# Redesigning a nanobody against TusB

The target is the sulfurtransferase complex subunit TusB from Acinetobacter.

Target sequence: MLISTLFLIQSDYSSASTKLVQLQPLLQCSDSVVLMGDAVLHAQHDALQHVERLYVLDTDAALLTPQLPTHIQVISYAQFADICLAHTRCMSIK

Starting nanobody, numbered sequentially: QVQLVESGGGLVQVGGSLRLSCVVSGSISDYNSLGWYRQAPGKRREMVADIFRFGIATYAGSVKGRFTISRDNAKKTSYLQMNNVKPEDTGVYYCRLEGDEMYWGQGTQVTVSS

Modelled complex:
Amino acid sequence: MLISTLFLIQSDYSSASTKLVQLQPLLQCSDSVVLMGDAVLHAQHDALQHVERLYVLDTDAALLTPQLPTHIQVISYAQFADICLAHTRCMSIK
Amino acid sequence: QVQLVESGGGLVQVGGSLRLSCVVSGSISDYNSLGWYRQAPGKRREMVADIFRFGIATYAGSVKGRFTISRDNAKKTSYLQMNNVKPEDTGVYYCRLEGDEMYWGQGTQVTVSS
């Protein structure tokens, strides 16, 4: 059975870089990443450059305006719920 | 048992348009997403676009705004509409189904000429 993990990056700004570096070797092609809160300020982090499914909630996307990176998909809370249901597990990274 | 068959590849001029299709056949009870990947000579295979069964699509930054992925659930078909193509879009395009495991098509060649 294929395992697909949705990683919720809920770390504060100062710790998020270290958490992303630690996460990078664990990412599989079926996995997705959601940046939340102040973690969205790391949207261009090198550890994320190969993440195919990279999301930010519309309520957090204001932190990136006007320079939202093109590789990020902005999602609503309803779309976030659908994405959660599309993965076999969800892991919060704080 | 599960087969993915791509079609619609070929030669297209810079700035032109091309539509790729991927038909899924065989027995699969559930799937998570249908996607398109591409591989240029000497490069790694990369995601182009992906659409979940619930209709949420994700795009590589290099194609966002130019390419559109869609699906027809009744026909078990995924489409990739490629508009305003560029030379860097040249490559073999693979359909992928994410289900109980990862399933791949055999690929279809897209060549962008100047």

All structures and binding changes here are computed predictions, not measurements.

## S33M and F52W

The first trial makes S33M in the nanobody's CDR1 and F52W in CDR2. Predicted binding is much weaker. Originally, S33 hydrogen-bonds to target R53, while F52 rests against target R53, I83, A86 and H87. The variant has no reliable pose, perhaps because the larger side chains crowd this patch.

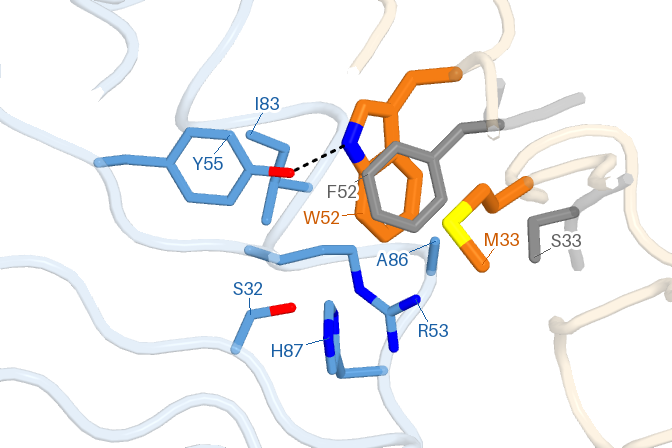
F52W and S33M near target R53, I83, A86 and H87, with old side chains gray, new ones orange and target residues blue. Only one of the repeated predictions is pictured each time, with dashes for its possible hydrogen bonds; the description keeps to bonds found in a majority of the models.

## F52A

With F52A alone, computed binding drops sharply. Alanine removes the ring lying against target I83 and A86, and no convincing complex forms. That hydrophobic contact appears to anchor the nanobody.

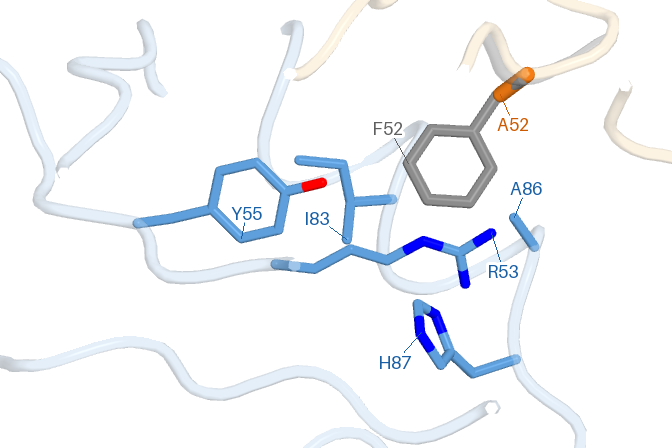
F52A on the baseline pose, near target R53, I83 and A86.

## F54W, I56T and D100N

This trial pairs F54W and I56T in CDR2 with D100N in CDR3. Predicted affinity increases, giving a new baseline.

W54 lies against target D82, as phenylalanine did. I56 touched target Q79 and I83; T56 touches Q79 and hydrogen-bonds to D82, whose carboxylate suits a hydroxyl. N100 only grazes target M1 and L2, losing D100's backbone hydrogen bond to L2. Elsewhere, nanobody G61 gains a backbone bond to target T70. The new threonine bond may help, but no change is tested alone.

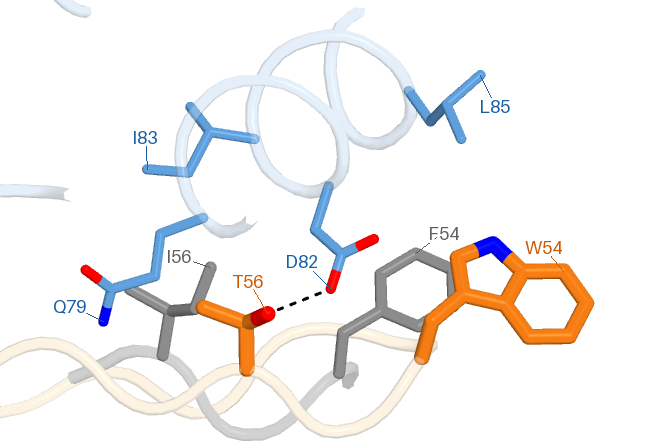
I56T and F54W beside target Q79, D82, I83 and L85.

## N100T and M102E

The CDR3 changes N100T and M102E outperform the baseline in silico and are carried forward. T100 restores the backbone hydrogen bond to target L2, a plausible source of the gain. M102 leaned on target S30, whereas E102 only brushes L2.

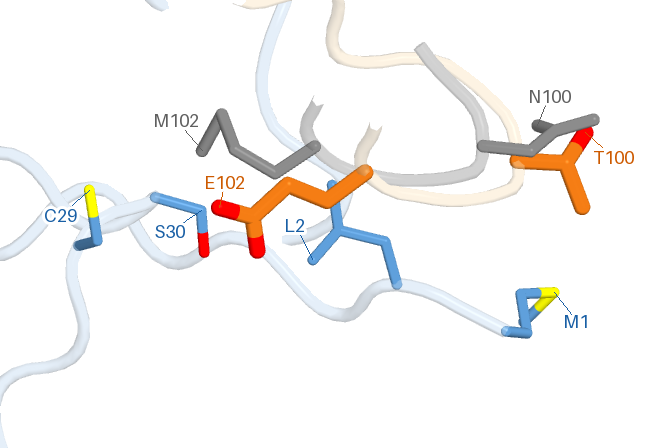
M102E and N100T near target M1, L2 and S30.

## D50P and R96N

Combining D50P in CDR2 with R96N in CDR3 is expected to reduce affinity greatly. D50 formed a salt bridge with target R53, and R96 touched target C29 while sitting near R53's like charge. The variant cannot be placed confidently. Any relief from repulsion may be outweighed by losing the bridge, and proline could distort the backbone.

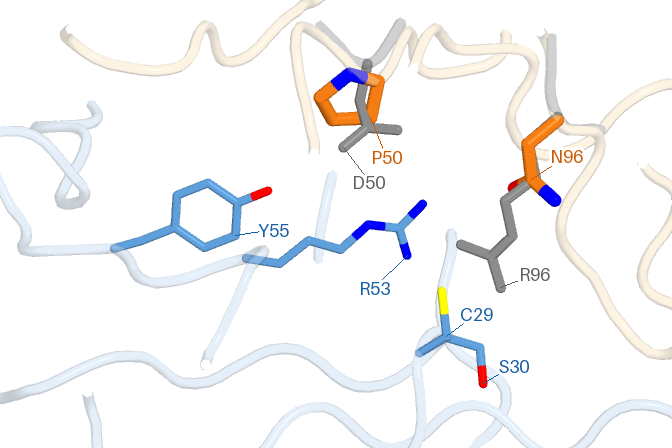
R96N and D50P on the baseline pose, near target C29, S30 and R53.

## D50I and G55Y

With D50I and G55Y in CDR2, predicted affinity falls steeply. Isoleucine cannot pair with target R53, and tyrosine adds bulk where G55's backbone hydrogen-bonded to target D82. No dependable pose emerges. Both D50 replacements remove the acid, which suggests it matters, though neither comes alone.

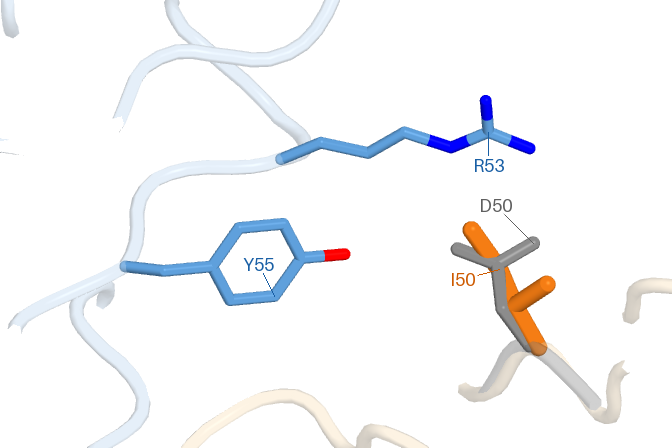
D50I on the baseline pose, beside target R53 and Y55.

## T56S and E98D

Next come T56S in CDR2 and E98D in CDR3. The pair underperforms badly in silico. T56 touched target Q79 and bonded to D82; E98 touched target L2 and formed a salt bridge with R53. The binding mode is now uncertain. Both changes keep their functional group, so the loss may reflect threonine's missing methyl or aspartate's shorter reach.

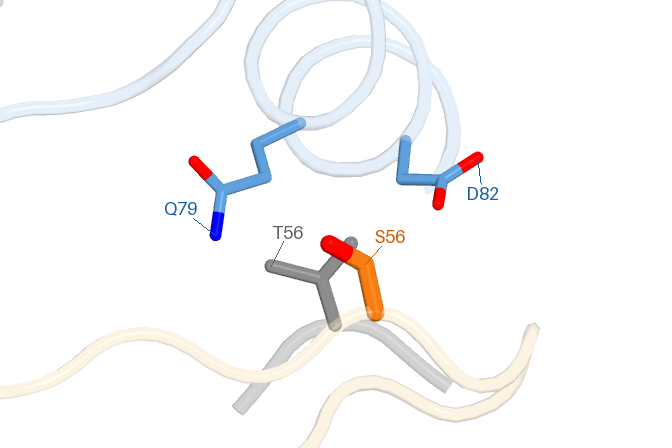
T56S beside target Q79 and D82.

## Y31I

Computed binding goes up with Y31I in CDR1, which joins the baseline. Neither tyrosine nor isoleucine makes lasting contact with TusB, so the contacts do not explain the gain.

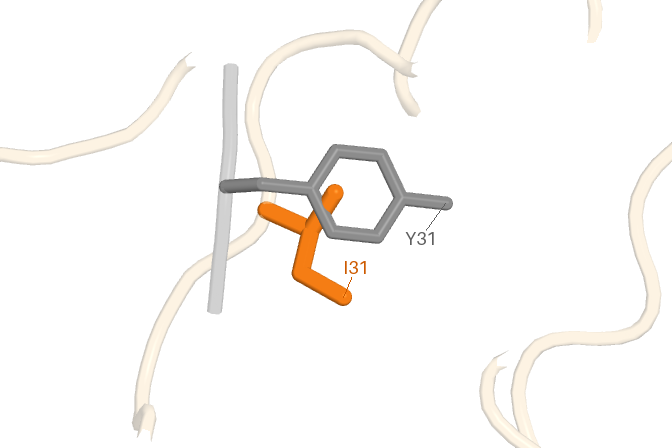
Y31I, with no target residue close enough to draw.

## T56I, E98L and E102Y

Together, T56I, E98L and E102Y make predicted binding far weaker. The changes remove T56's hydroxyl bond to target D82 and E98's bridge to target R53, and put a ring where E102 met target L2. No trustworthy pose remains. The starting design accommodated I56, so suspicion leans toward the CDR3 changes.

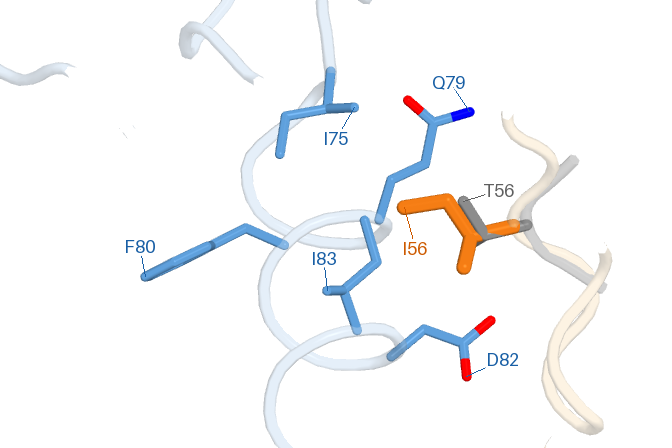
T56I on the baseline pose, near target Q79, D82 and I83.

## N32V and R96I

Predicted affinity decreases sharply with N32V in CDR1 and R96I in CDR3. N32 rested on target A86, while R96 touched target C29 and hydrogen-bonded to S30. The variant finds no clear placement. Short, branched hydrophobes may suit these sites poorly, and removing the charge near target R53 again fails to rescue a pair of changes.

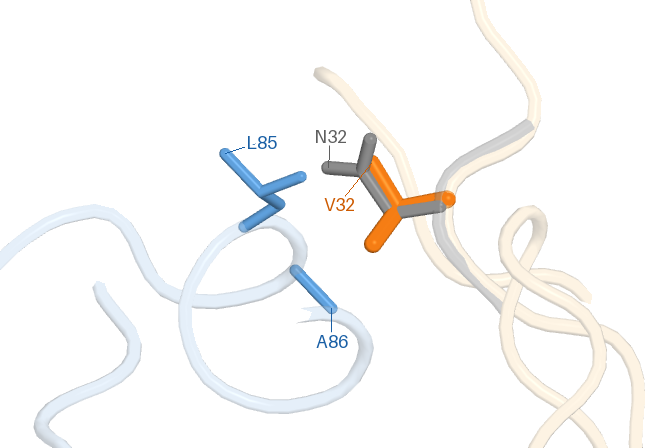
N32V on the baseline pose, near target L85 and A86.

## G55R and T58I

For G55R and T58I in CDR2, computed binding goes down a long way. R55 trades glycine's backbone bond to target D82 for a salt bridge. I58 keeps threonine's contact with target Q73, leaves target Y55, and reaches I75, Q79 and I83.

These gains look attractive, but nanobody W54 loses its backbone bond to D82, and framework M47 loses its hold on target E52. The larger side chains may push the nanobody out of position.

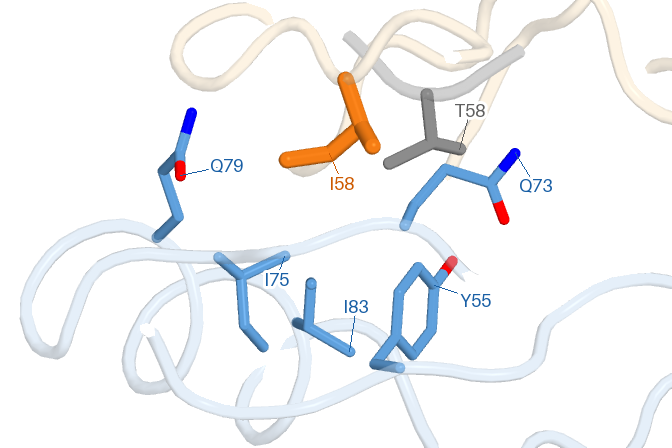
T58I among target Y55, Q73, I75, Q79 and I83.

## Y59L and E102D

Y59L in CDR2 and E102D in CDR3 are expected to reduce affinity substantially. Y59's backbone hydrogen-bonded to target Q73; L59 makes no persistent contact, and neighboring T58 also leaves Q73. D102 only skims target M1 and L2, where glutamate rested on L2. Tyrosine may help hold its backbone in place, though the shorter acid could share responsibility.

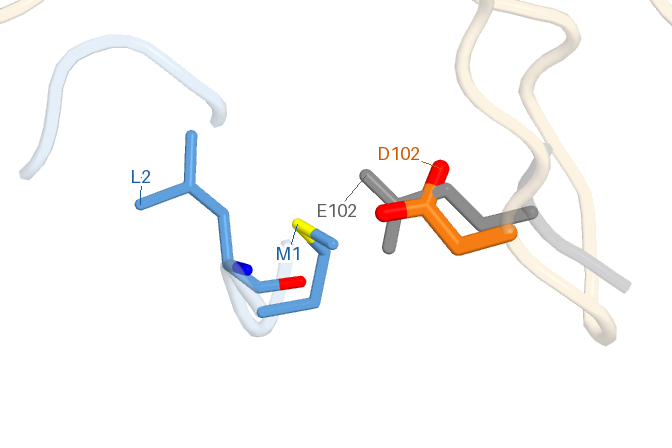
E102D near target M1 and L2, with the old binder laid onto the new pose.

## T58H and T100K

The variant carrying T58H and T100K falls far below the baseline in silico. T58 sat against target Y55 and Q73, and T100 shared a backbone bond with target L2. With both enlarged, no credible pose is found, possibly for lack of room.

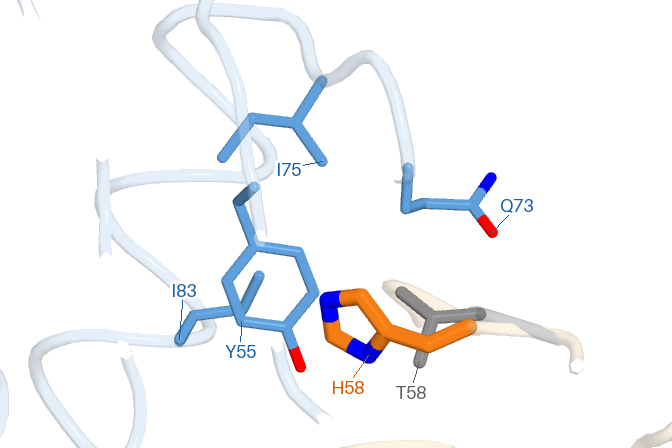
T58H on the baseline pose, near target Y55 and Q73.

## T56E, T58I and E98N

Predicted binding weakens greatly with T56E, T58I and E98N. The complex is unresolved, but the old contacts suggest problems. Glutamate puts an acid where T56 bonded to acidic target D82, isoleucine replaces T58's hydroxyl near target Y55, and asparagine gives up E98's charge pairing with target R53.

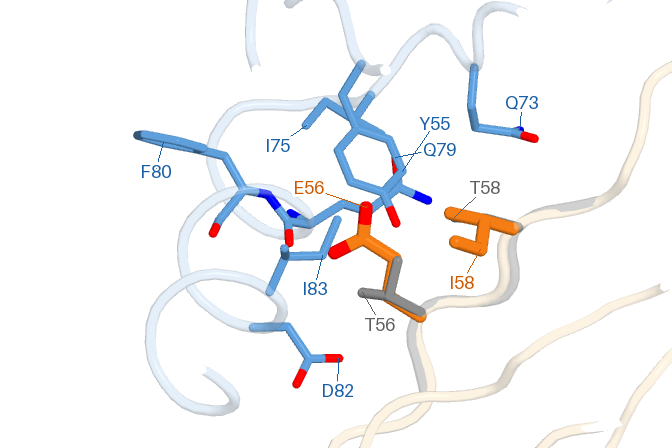
T56E and T58I on the baseline pose, near target Y55, Q73, Q79 and D82.

## S33V and W54G

S33V in CDR1 and W54G in CDR2 are expected to enhance affinity, and both are kept. S33 only grazed target R53; V33 lightly touches A86 too. G54 gives up tryptophan's side-chain contacts with target D82 and L85 but keeps the backbone bond to D82. The ring seems dispensable here, and glycine may ease the turn, although the contacts give no clear reason for the gain.

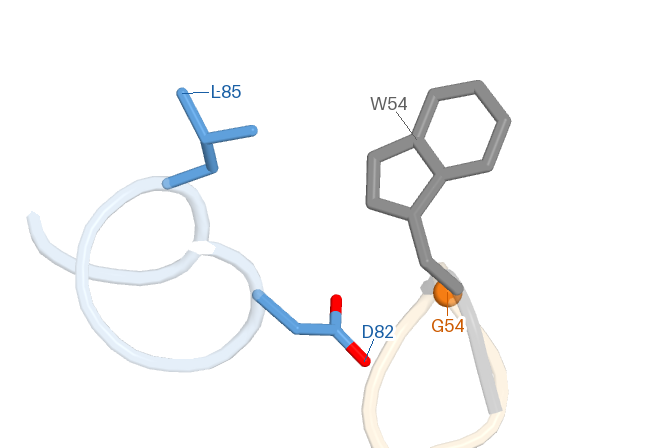
W54G beside target D82 and L85.

## T56S and G99V

With T56S and G99V, computed binding is much lower. S56 preserves the bonds to target D82 but loses threonine's contact with I83. G99 in CDR3 brushed target L2, while valine has no steady contact. The framework contacts also shift, with nanobody Y37 leaving target C29 and M47 leaving E52. Since serine holds a pose here, E98D may have cost the earlier T56S variant its pose.

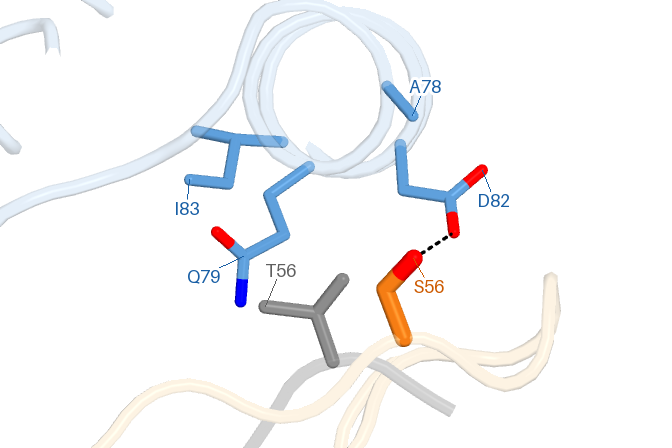
T56S near target Q79, D82 and I83.

## The resulting design

The best design carries Y31I, S33V, F54G, I56T, D100T and M102E. Its predicted binding is far stronger than the starting nanobody's, and its modelled interface is confident.

Final sequence: QVQLVESGGGLVQVGGSLRLSCVVSGSISDINVLGWYRQAPGKRREMVADIFRGGTATYAGSVKGRFTISRDNAKKTSYLQMNNVKPEDTGVYYCRLEGTEEYWGQGTQVTVSS

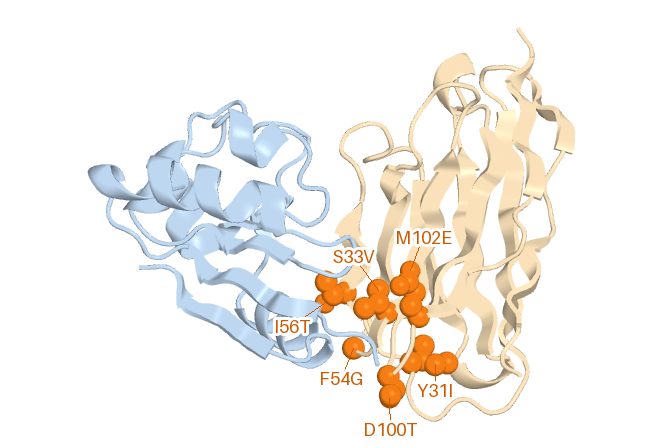
The final complex, with TusB pale blue, the nanobody pale orange and changed side chains as orange spheres.

## What TusB wants from a binder

The predictions favor phenylalanine at nanobody position 52, covering target I83 and A86, and acids at D50 and E98, pairing with target R53. Target D82 suits a compact turn, with backbone bonds from G54, G55 and T56, plus T56's hydroxyl.

Backbone bonds also link nanobody Y59 to target Q73, M47 to E52, and T100 to L2. Modelled affinity is best with threonine at 58 against target Y55, arginine at 96 against C29, and glutamate at 102 against L2.

The predictions argue against shrinking F52, removing or shortening the acids facing R53, and adding bulk at nanobody positions 55 and 58, even for extra contacts. Only the F52 warning rests on an isolated change; the others are inferred from combinations.